How can a small helical protein grip a surface that mixes many acidic and polar side chains with scattered hydrophobic ones? Burying a charge costs it its water, so each binder position must balance charge pairing, hydrogen bonding and close packing. The target here is an AAA domain protein, and the binder is a 63-residue minibinder with two helices joined by a loop.

Target sequence: MGKMMIVVGPTGSGKTRSVKNLNPESTVIINVTNKPLPFRGSEKIFSEDKDNLLHLTAWDSIASTIQTISDEGPHIKYIIIDDARYIMEKELFQKVNVVGYSKFTEIALHFQTIMETVENARRDLIVCMMMHDDDVVNDKAIVGKKCKTVGRMVDEHYNPLEVVAICLYCSPSFGKDGKPEFKFYTHKMRLNGVEIPAKTPEDMFSEDTIPNDLNIVFKAIEEYY

Starting binder: NEERLRELRMQLQNFQEDLEMVQKRVERAKRKGRKRSLRFWKKHEKFVKRQIREVKRQIKELQ

All structures and outcomes here are computed predictions, not measurements. Each variant is made from, and compared with, the reference, meaning the best design so far. Swapped residues always belong to the binder.

### Position 10, valine

Q: Met10, in the first helix, packs against the target's Lys95. Is swapping Met10 to Val likely to harm binding?

A: No, it is likely neutral, and the reference stays. Val10 rests on the target's Gln94 instead, so the shorter side chain seems to trade one contact for another.

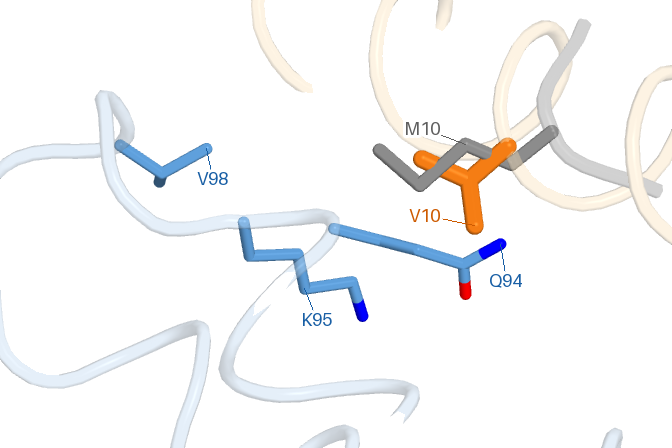
Met10 to Val near the target's Gln94, Lys95 and Val98, with the old side chain gray, the new one orange and target residues blue. Dashes in these pictures mark polar contacts in a single prediction; only those that persist from model to model count as bonds in the text.

### Positions 15 and 43

Q: Phe15, in the first helix, packs on the target's Asp60. Lys43, in the second, lies against the target's Glu72 and forms a salt bridge with it. After Phe15 to Met and Lys43 to Leu, does predicted binding go down?

A: Yes, sharply, so neither swap is kept. The binder cannot be placed on the target with confidence, which leaves no new contacts to read. Losing the ring, changing position 43, or both could be responsible.

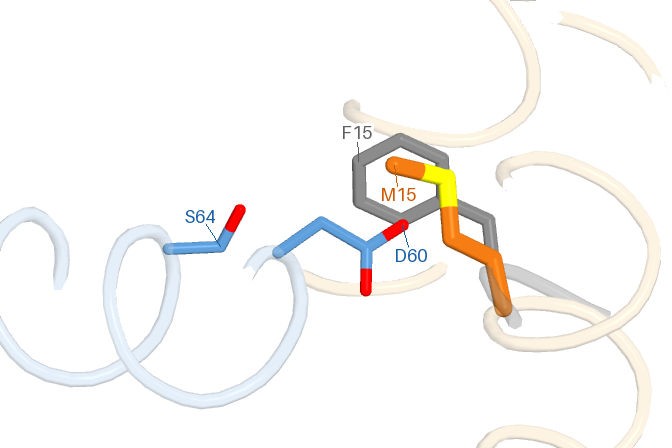
Phe15 to Met, with the target's Asp60 and Ser64.

### Position 10, isoleucine

Q: Met10 still touches the target's Lys95. Claim: swapping Met10 to Ile gives a better binder than the reference. Agree or disagree?

A: Agree, it is predicted to bind better and becomes the reference. Ile10 packs on both Gln94 and Lys95 of the target. One carbon larger than valine and less flexible than methionine, it probably has the shape to cover the nonpolar stems of both.

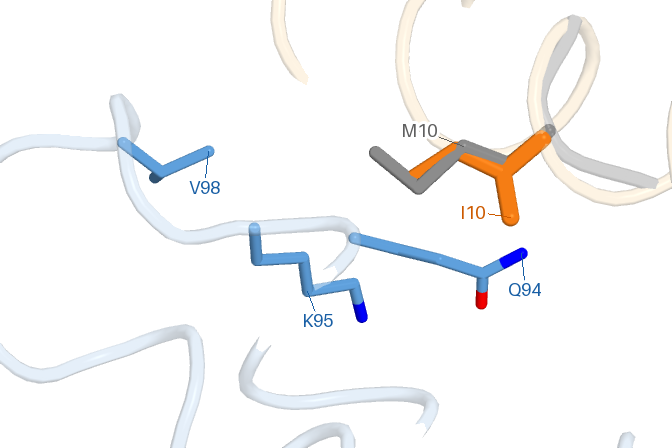
Met10 to Ile, with the target's Gln94, Lys95 and Val98.

### Positions 34 and 44

Q: Arg34, in the loop, binds the target's Asp49 through a salt bridge and a backbone hydrogen bond. His44, in the second helix, packs on the target's Ser64, Thr65 and Thr68, hydrogen bonding to both threonines. How do Arg34 to Tyr and His44 to Trp affect recognition?

A: Predicted recognition suffers badly, and the reference stands. No reliable bound arrangement emerges. Tyrosine gives up a charge pair and tryptophan may be too bulky for histidine's polar niche, but their effects cannot be separated.

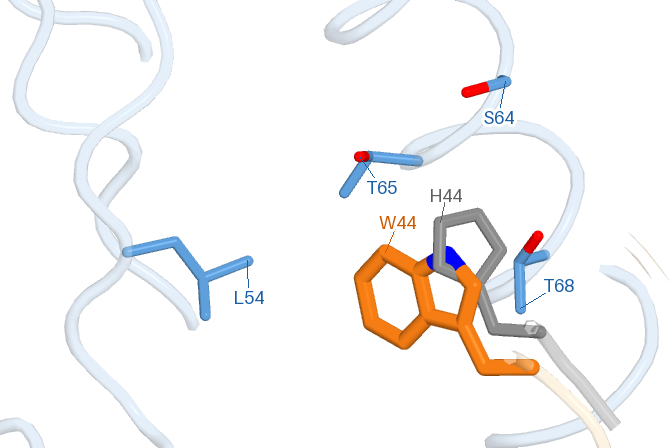
His44 to Trp, with the target's Leu54, Ser64, Thr65 and Thr68.

### Position 43, alanine

Q: In the current reference, Lys43 packs on the target's Glu72 without a salt bridge. A colleague expects Lys43 to Ala to weaken binding. Is that so?

A: No, predicted binding is far stronger, and this variant becomes the reference. Ala43 still packs on Glu72, so the contacts alone do not explain the gain. A small side chain may let the helix settle more easily against the target.

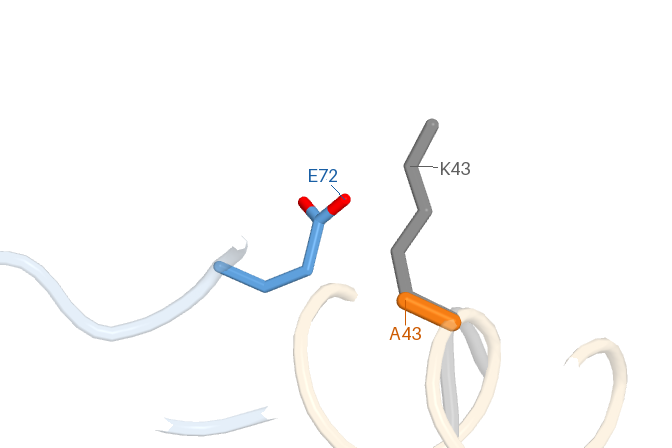
Lys43 to Ala, with the target's Glu72.

### Positions 15 and 28

Q: Phe15 rests on the target's Asp60, and Arg28, late in the first helix, hydrogen bonds to the backbone of the target's Glu48. Are Phe15 to Glu and Arg28 to Met likely to be harmful together?

A: Yes, likely harmful, and both are dropped. Glu15 puts a negative charge beside Asp60, while Met28 only grazes the target's Glu48, Asp49 and Asp51. The binder's Asn14 loses its hold on Asp60, though its Arg25 gains packing on Glu48. Charge repulsion is a plausible cause, but neither swap is tested alone.

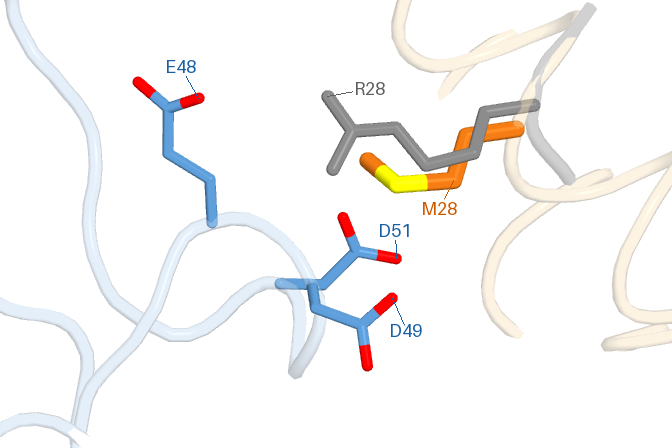
Arg28 to Met, with the target's Glu48, Asp49 and Asp51.

### Position 6

Q: Arg6, early in the first helix, packs on the target's Val98. Does predicted binding fall after Arg6 to Met?

A: No, it stays level, and the reference is unchanged. Met6 hardly reaches Val98, suggesting that this peripheral contact contributes little.

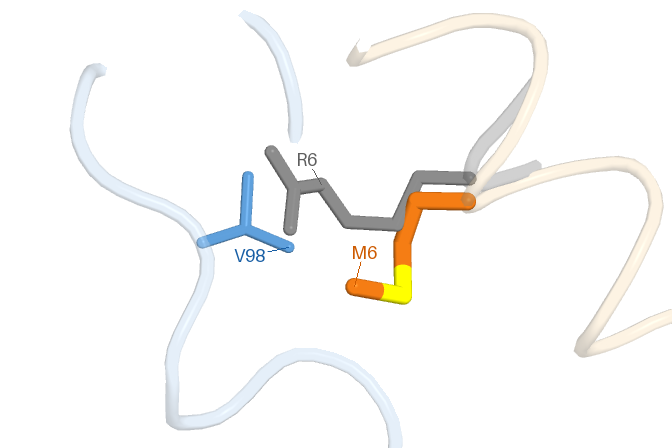
Arg6 to Met, with the target's Val98.

### Positions 18 and 47

Q: Asp18, midway along the first helix, packs on and hydrogen bonds to the target's Ser61. Phe47, in the second, packs on the target's Ser64 and Gln67. Claim: Asp18 to Leu with Phe47 to Leu improves on the reference. Agree or disagree?

A: Agree, binding is predicted to improve, and both swaps enter the reference. Leu18 packs on Ser61 and Leu47 on Gln67. The binder also gains hydrogen bonds from Gln11 to the target's Asp60 and between Asn14 and the target's Ser61, through backbone, while its Phe40 reaches the target's Gly73. Removing a charge near an acidic surface and trimming a ring may improve the fit, though neither swap can be credited alone.

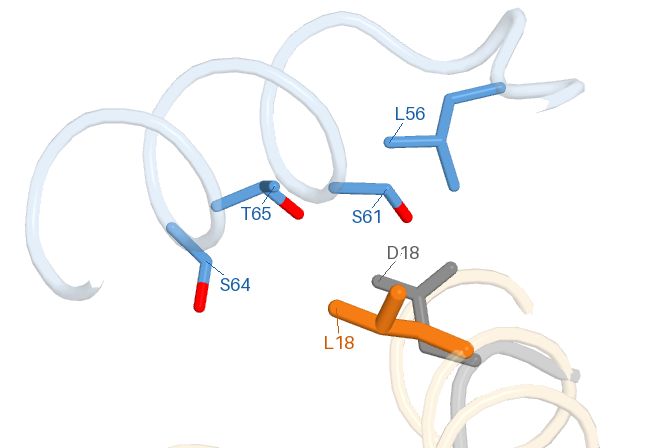
Asp18 to Leu, with the target's Leu56, Ser61, Ser64 and Thr65.

### Position 3, serine

Q: Glu3, at the start of the first helix, hydrogen bonds to the target's Ser102 but sits near the target's like-charged Glu106. What does Glu3 to Ser do to recognition?

A: Predicted recognition looks essentially the same, so Glu3 stays. Ser3 merely brushes Glu106. The lost hydrogen bond and the relieved repulsion may cancel, or both may be minor.

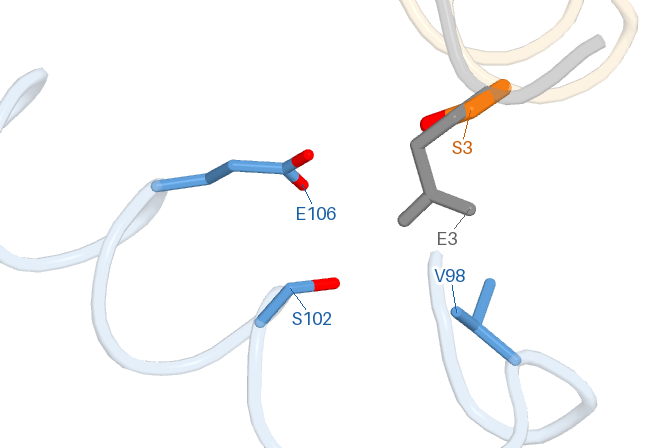
Glu3 to Ser, with the target's Val98, Ser102 and Glu106.

### Position 28, lysine

Q: Arg28 now has a salt bridge to the target's Asp51 as well as its hydrogen bond to the Glu48 backbone. Is a colleague justified in expecting Arg28 to Lys to bind more poorly?

A: No, predicted binding is comparable, and the reference holds. Lys28 keeps both interactions and adds a hydrogen bond to the target's Asp49 backbone, while the binder's Ser37 loses its bond to Asp51. Lysine appears able to do much the same job.

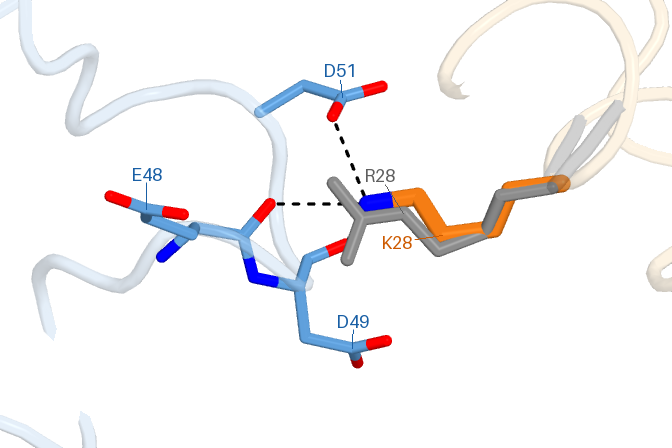
Arg28 to Lys, with the target's Glu48, Asp49 and Asp51.

### Position 32

Q: Lys32, at the end of the first helix, forms a salt bridge with the target's Asp49. Is Lys32 to Phe likely to be harmful?

A: No, it is likely neutral and is not adopted. Phe32 finds no lasting contact, and the binder's Arg34 also loses its salt bridge to Asp49. These charge pairs may be too exposed to water to add much.

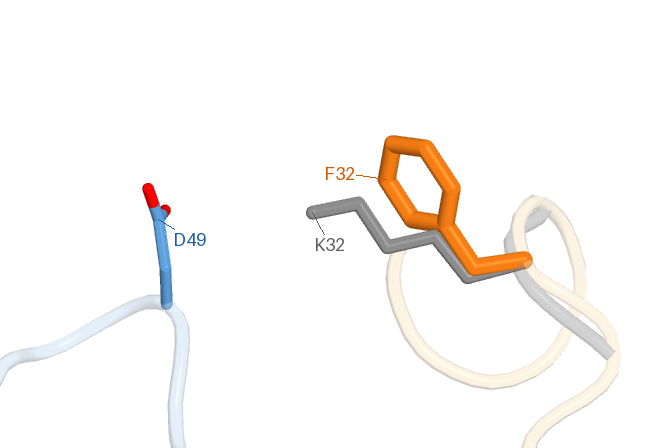
Lys32 to Phe, with the target's Asp49.

### Position 3, arginine

Q: Glu3 bonds to the target's Ser102, close to its Glu106. If the charge is reversed by Glu3 to Arg, does predicted binding go down?

A: No, it stays level, and Glu3 remains. Arg3 scarcely meets either residue and forms no salt bridge. With negative, neutral and positive side chains faring alike, this position probably matters little.

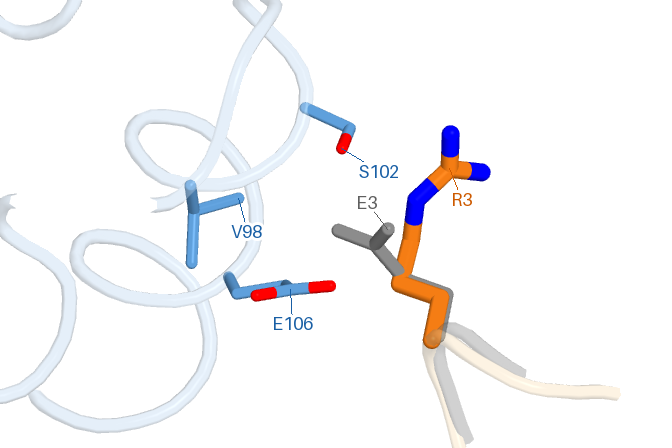
Glu3 to Arg, with the target's Val98, Ser102 and Glu106.

### Position 28, glutamine

Q: Arg28 engages the target's Glu48 backbone and Asp51. Claim: Arg28 to Gln makes a better binder. Agree or disagree?

A: Disagree, the two are predicted to be about equal, and the reference stays. Gln28 hydrogen bonds to both partners, while the binder's Trp41 loses its hydrogen bond to Asp51. A neutral donor seems sufficient here.

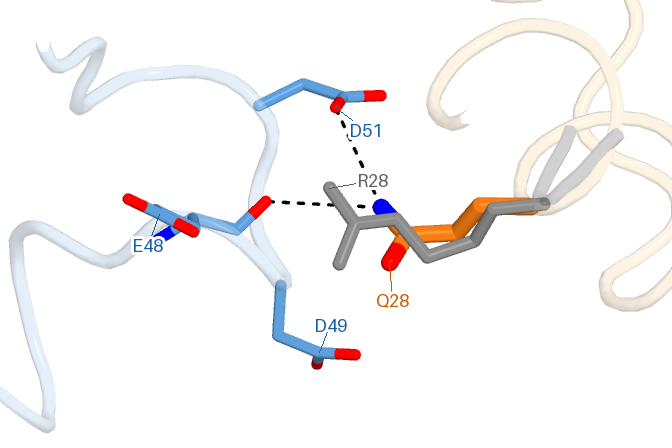
Arg28 to Gln, with the target's Glu48, Asp49 and Asp51.

### Position 43, glycine

Q: Ala43 packs on the target's Glu72. How does Ala43 to Gly affect recognition?

A: It is predicted to change little, so Ala43 is retained. Gly43 makes only glancing contact with the target's Thr68 and Glu72. Elsewhere, the binder's Arg6 pairs with the target's Glu106 but nears its like-charged Lys95, and the binder's Arg25 loses its bond to the Glu48 backbone. Alanine's advantage over lysine may therefore lie more in its small size than in its own packing.

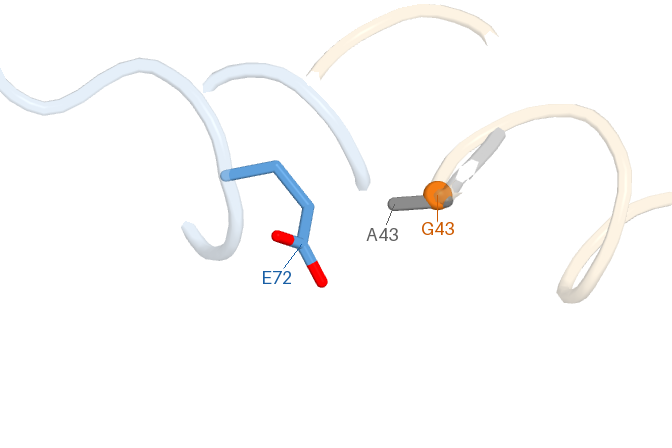
Ala43 to Gly, with the target's Glu72.

### Position 47

Q: Leu47 packs on the target's Gln67. A colleague thinks Leu47 to Ile will weaken binding. Do the predictions agree?

A: No, computed binding is comparable, and Leu47 stays. Ile47 leans on the target's Thr68 instead, apparently an even exchange between side chains of equal size.

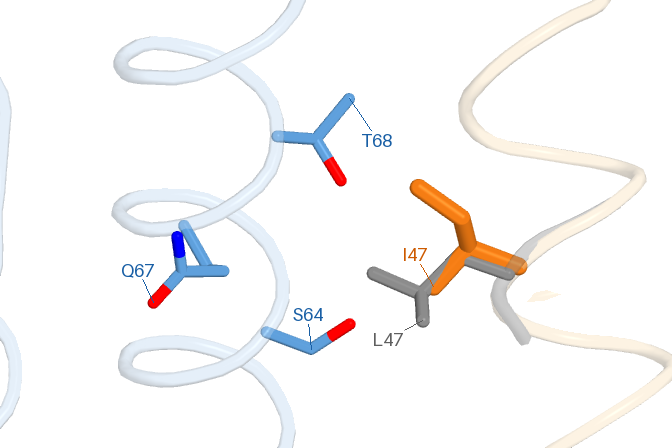
Leu47 to Ile, with the target's Ser64, Gln67 and Thr68.

### Positions 25 and 36

Q: Arg25, in the first helix, hydrogen bonds to the target's backbone at Glu48 and Leu53, pairs with its Asp51 and packs on its Leu54. Arg36, in the second, packs on the target's His75. Are Arg25 to Met and Arg36 to Lys likely to be harmful?

A: No, the pair is likely neutral, and the reference is kept. Met25 only skims Glu48, Asp51 and Leu54, and Lys36 has no stable partner. The binder's Trp41 lets go of Asp51, while its Arg28 gains packing on the target's Asp49. The contacts do not explain why such losses cost so little.

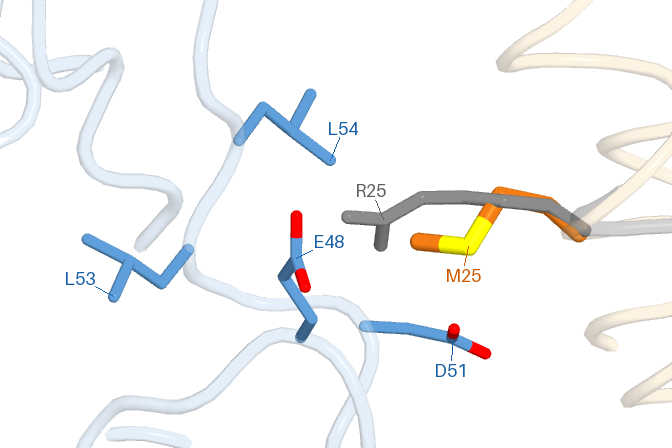
Arg25 to Met, with the target's Glu48, Asp51, Leu53 and Leu54.

### Position 34, lysine

Q: Arg34 holds the target's Asp49 by a salt bridge and a backbone hydrogen bond. Does predicted binding drop after Arg34 to Lys?

A: No, it holds level, and Arg34 remains. Lys34 keeps only the backbone bond, and the binder's Phe40 loses touch with the target's Gly73. The salt bridge again looks dispensable.

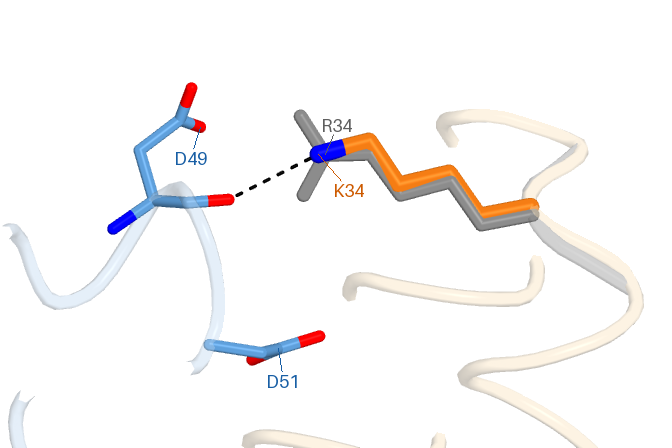
Arg34 to Lys, with the target's Asp49 and Asp51.

### Position 28, histidine

Q: Arg28 reaches the target's Glu48 backbone and Asp51. Claim: Arg28 to His outperforms the reference. Agree or disagree?

A: Disagree, predicted binding is about equal, and the swap is not kept. His28 shifts to the target's Asp49, packing on it and hydrogen bonding to its backbone and side chain. This acidic patch seems to accommodate several kinds of donor.

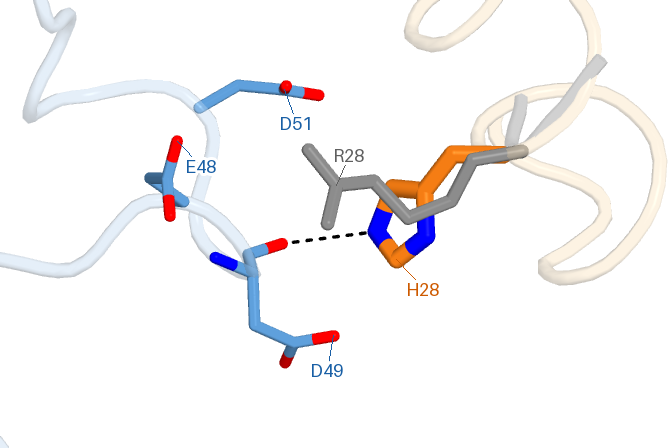
Arg28 to His, with the target's Glu48, Asp49 and Asp51.

### What the target wants

The best design carries Met10 to Ile, Asp18 to Leu, Lys43 to Ala and Phe47 to Leu, and it is predicted to bind far better than the starting one.

Final binder: NEERLRELRIQLQNFQELLEMVQKRVERAKRKGRKRSLRFWKAHEKLVKRQIREVKRQIKELQ

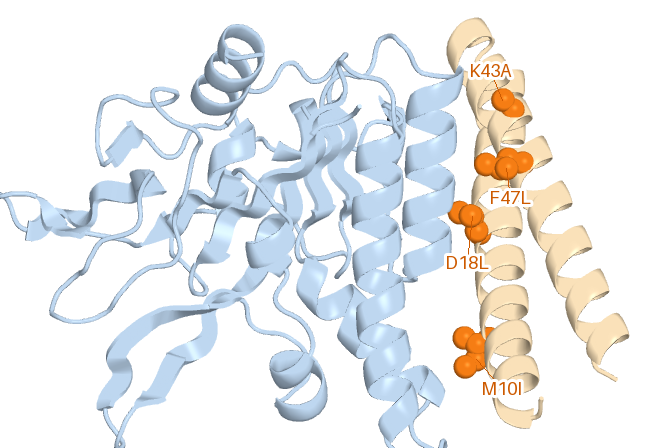
The whole final complex, with the target pale blue, the binder pale orange and side chains that differ from the start as orange spheres.

The predictions favor isoleucine at binder position 10, against the target's Gln94 and Lys95, and a small side chain at 43, beside its Glu72. They favor leucines at 18 and 47 as a pair, facing the target's Ser61 and Gln67, with isoleucine also acceptable at 47.

The modelled interface also rests on the binder's Asn14 and Phe15 at the target's Asp60, His44 at its Thr65 and Thr68, and the untested aromatics Phe40 and Trp41, near its Ile69 and Leu54 respectively. Keeping Phe15 and His44 is prudent, since every variant that replaces either fares worse, although always alongside a second swap.

Hydrogen bond donors suit positions 28 and 34, facing the target's Glu48, Asp49 and Asp51, but individual salt bridges there seem optional. Positions 3, 6, 25, 32 and 36 tolerate the swaps tried without gaining from them. The predictions argue against a long lysine at 43 and, more tentatively, against acidic side chains near the target's Asp60 or a bulkier ring at 44.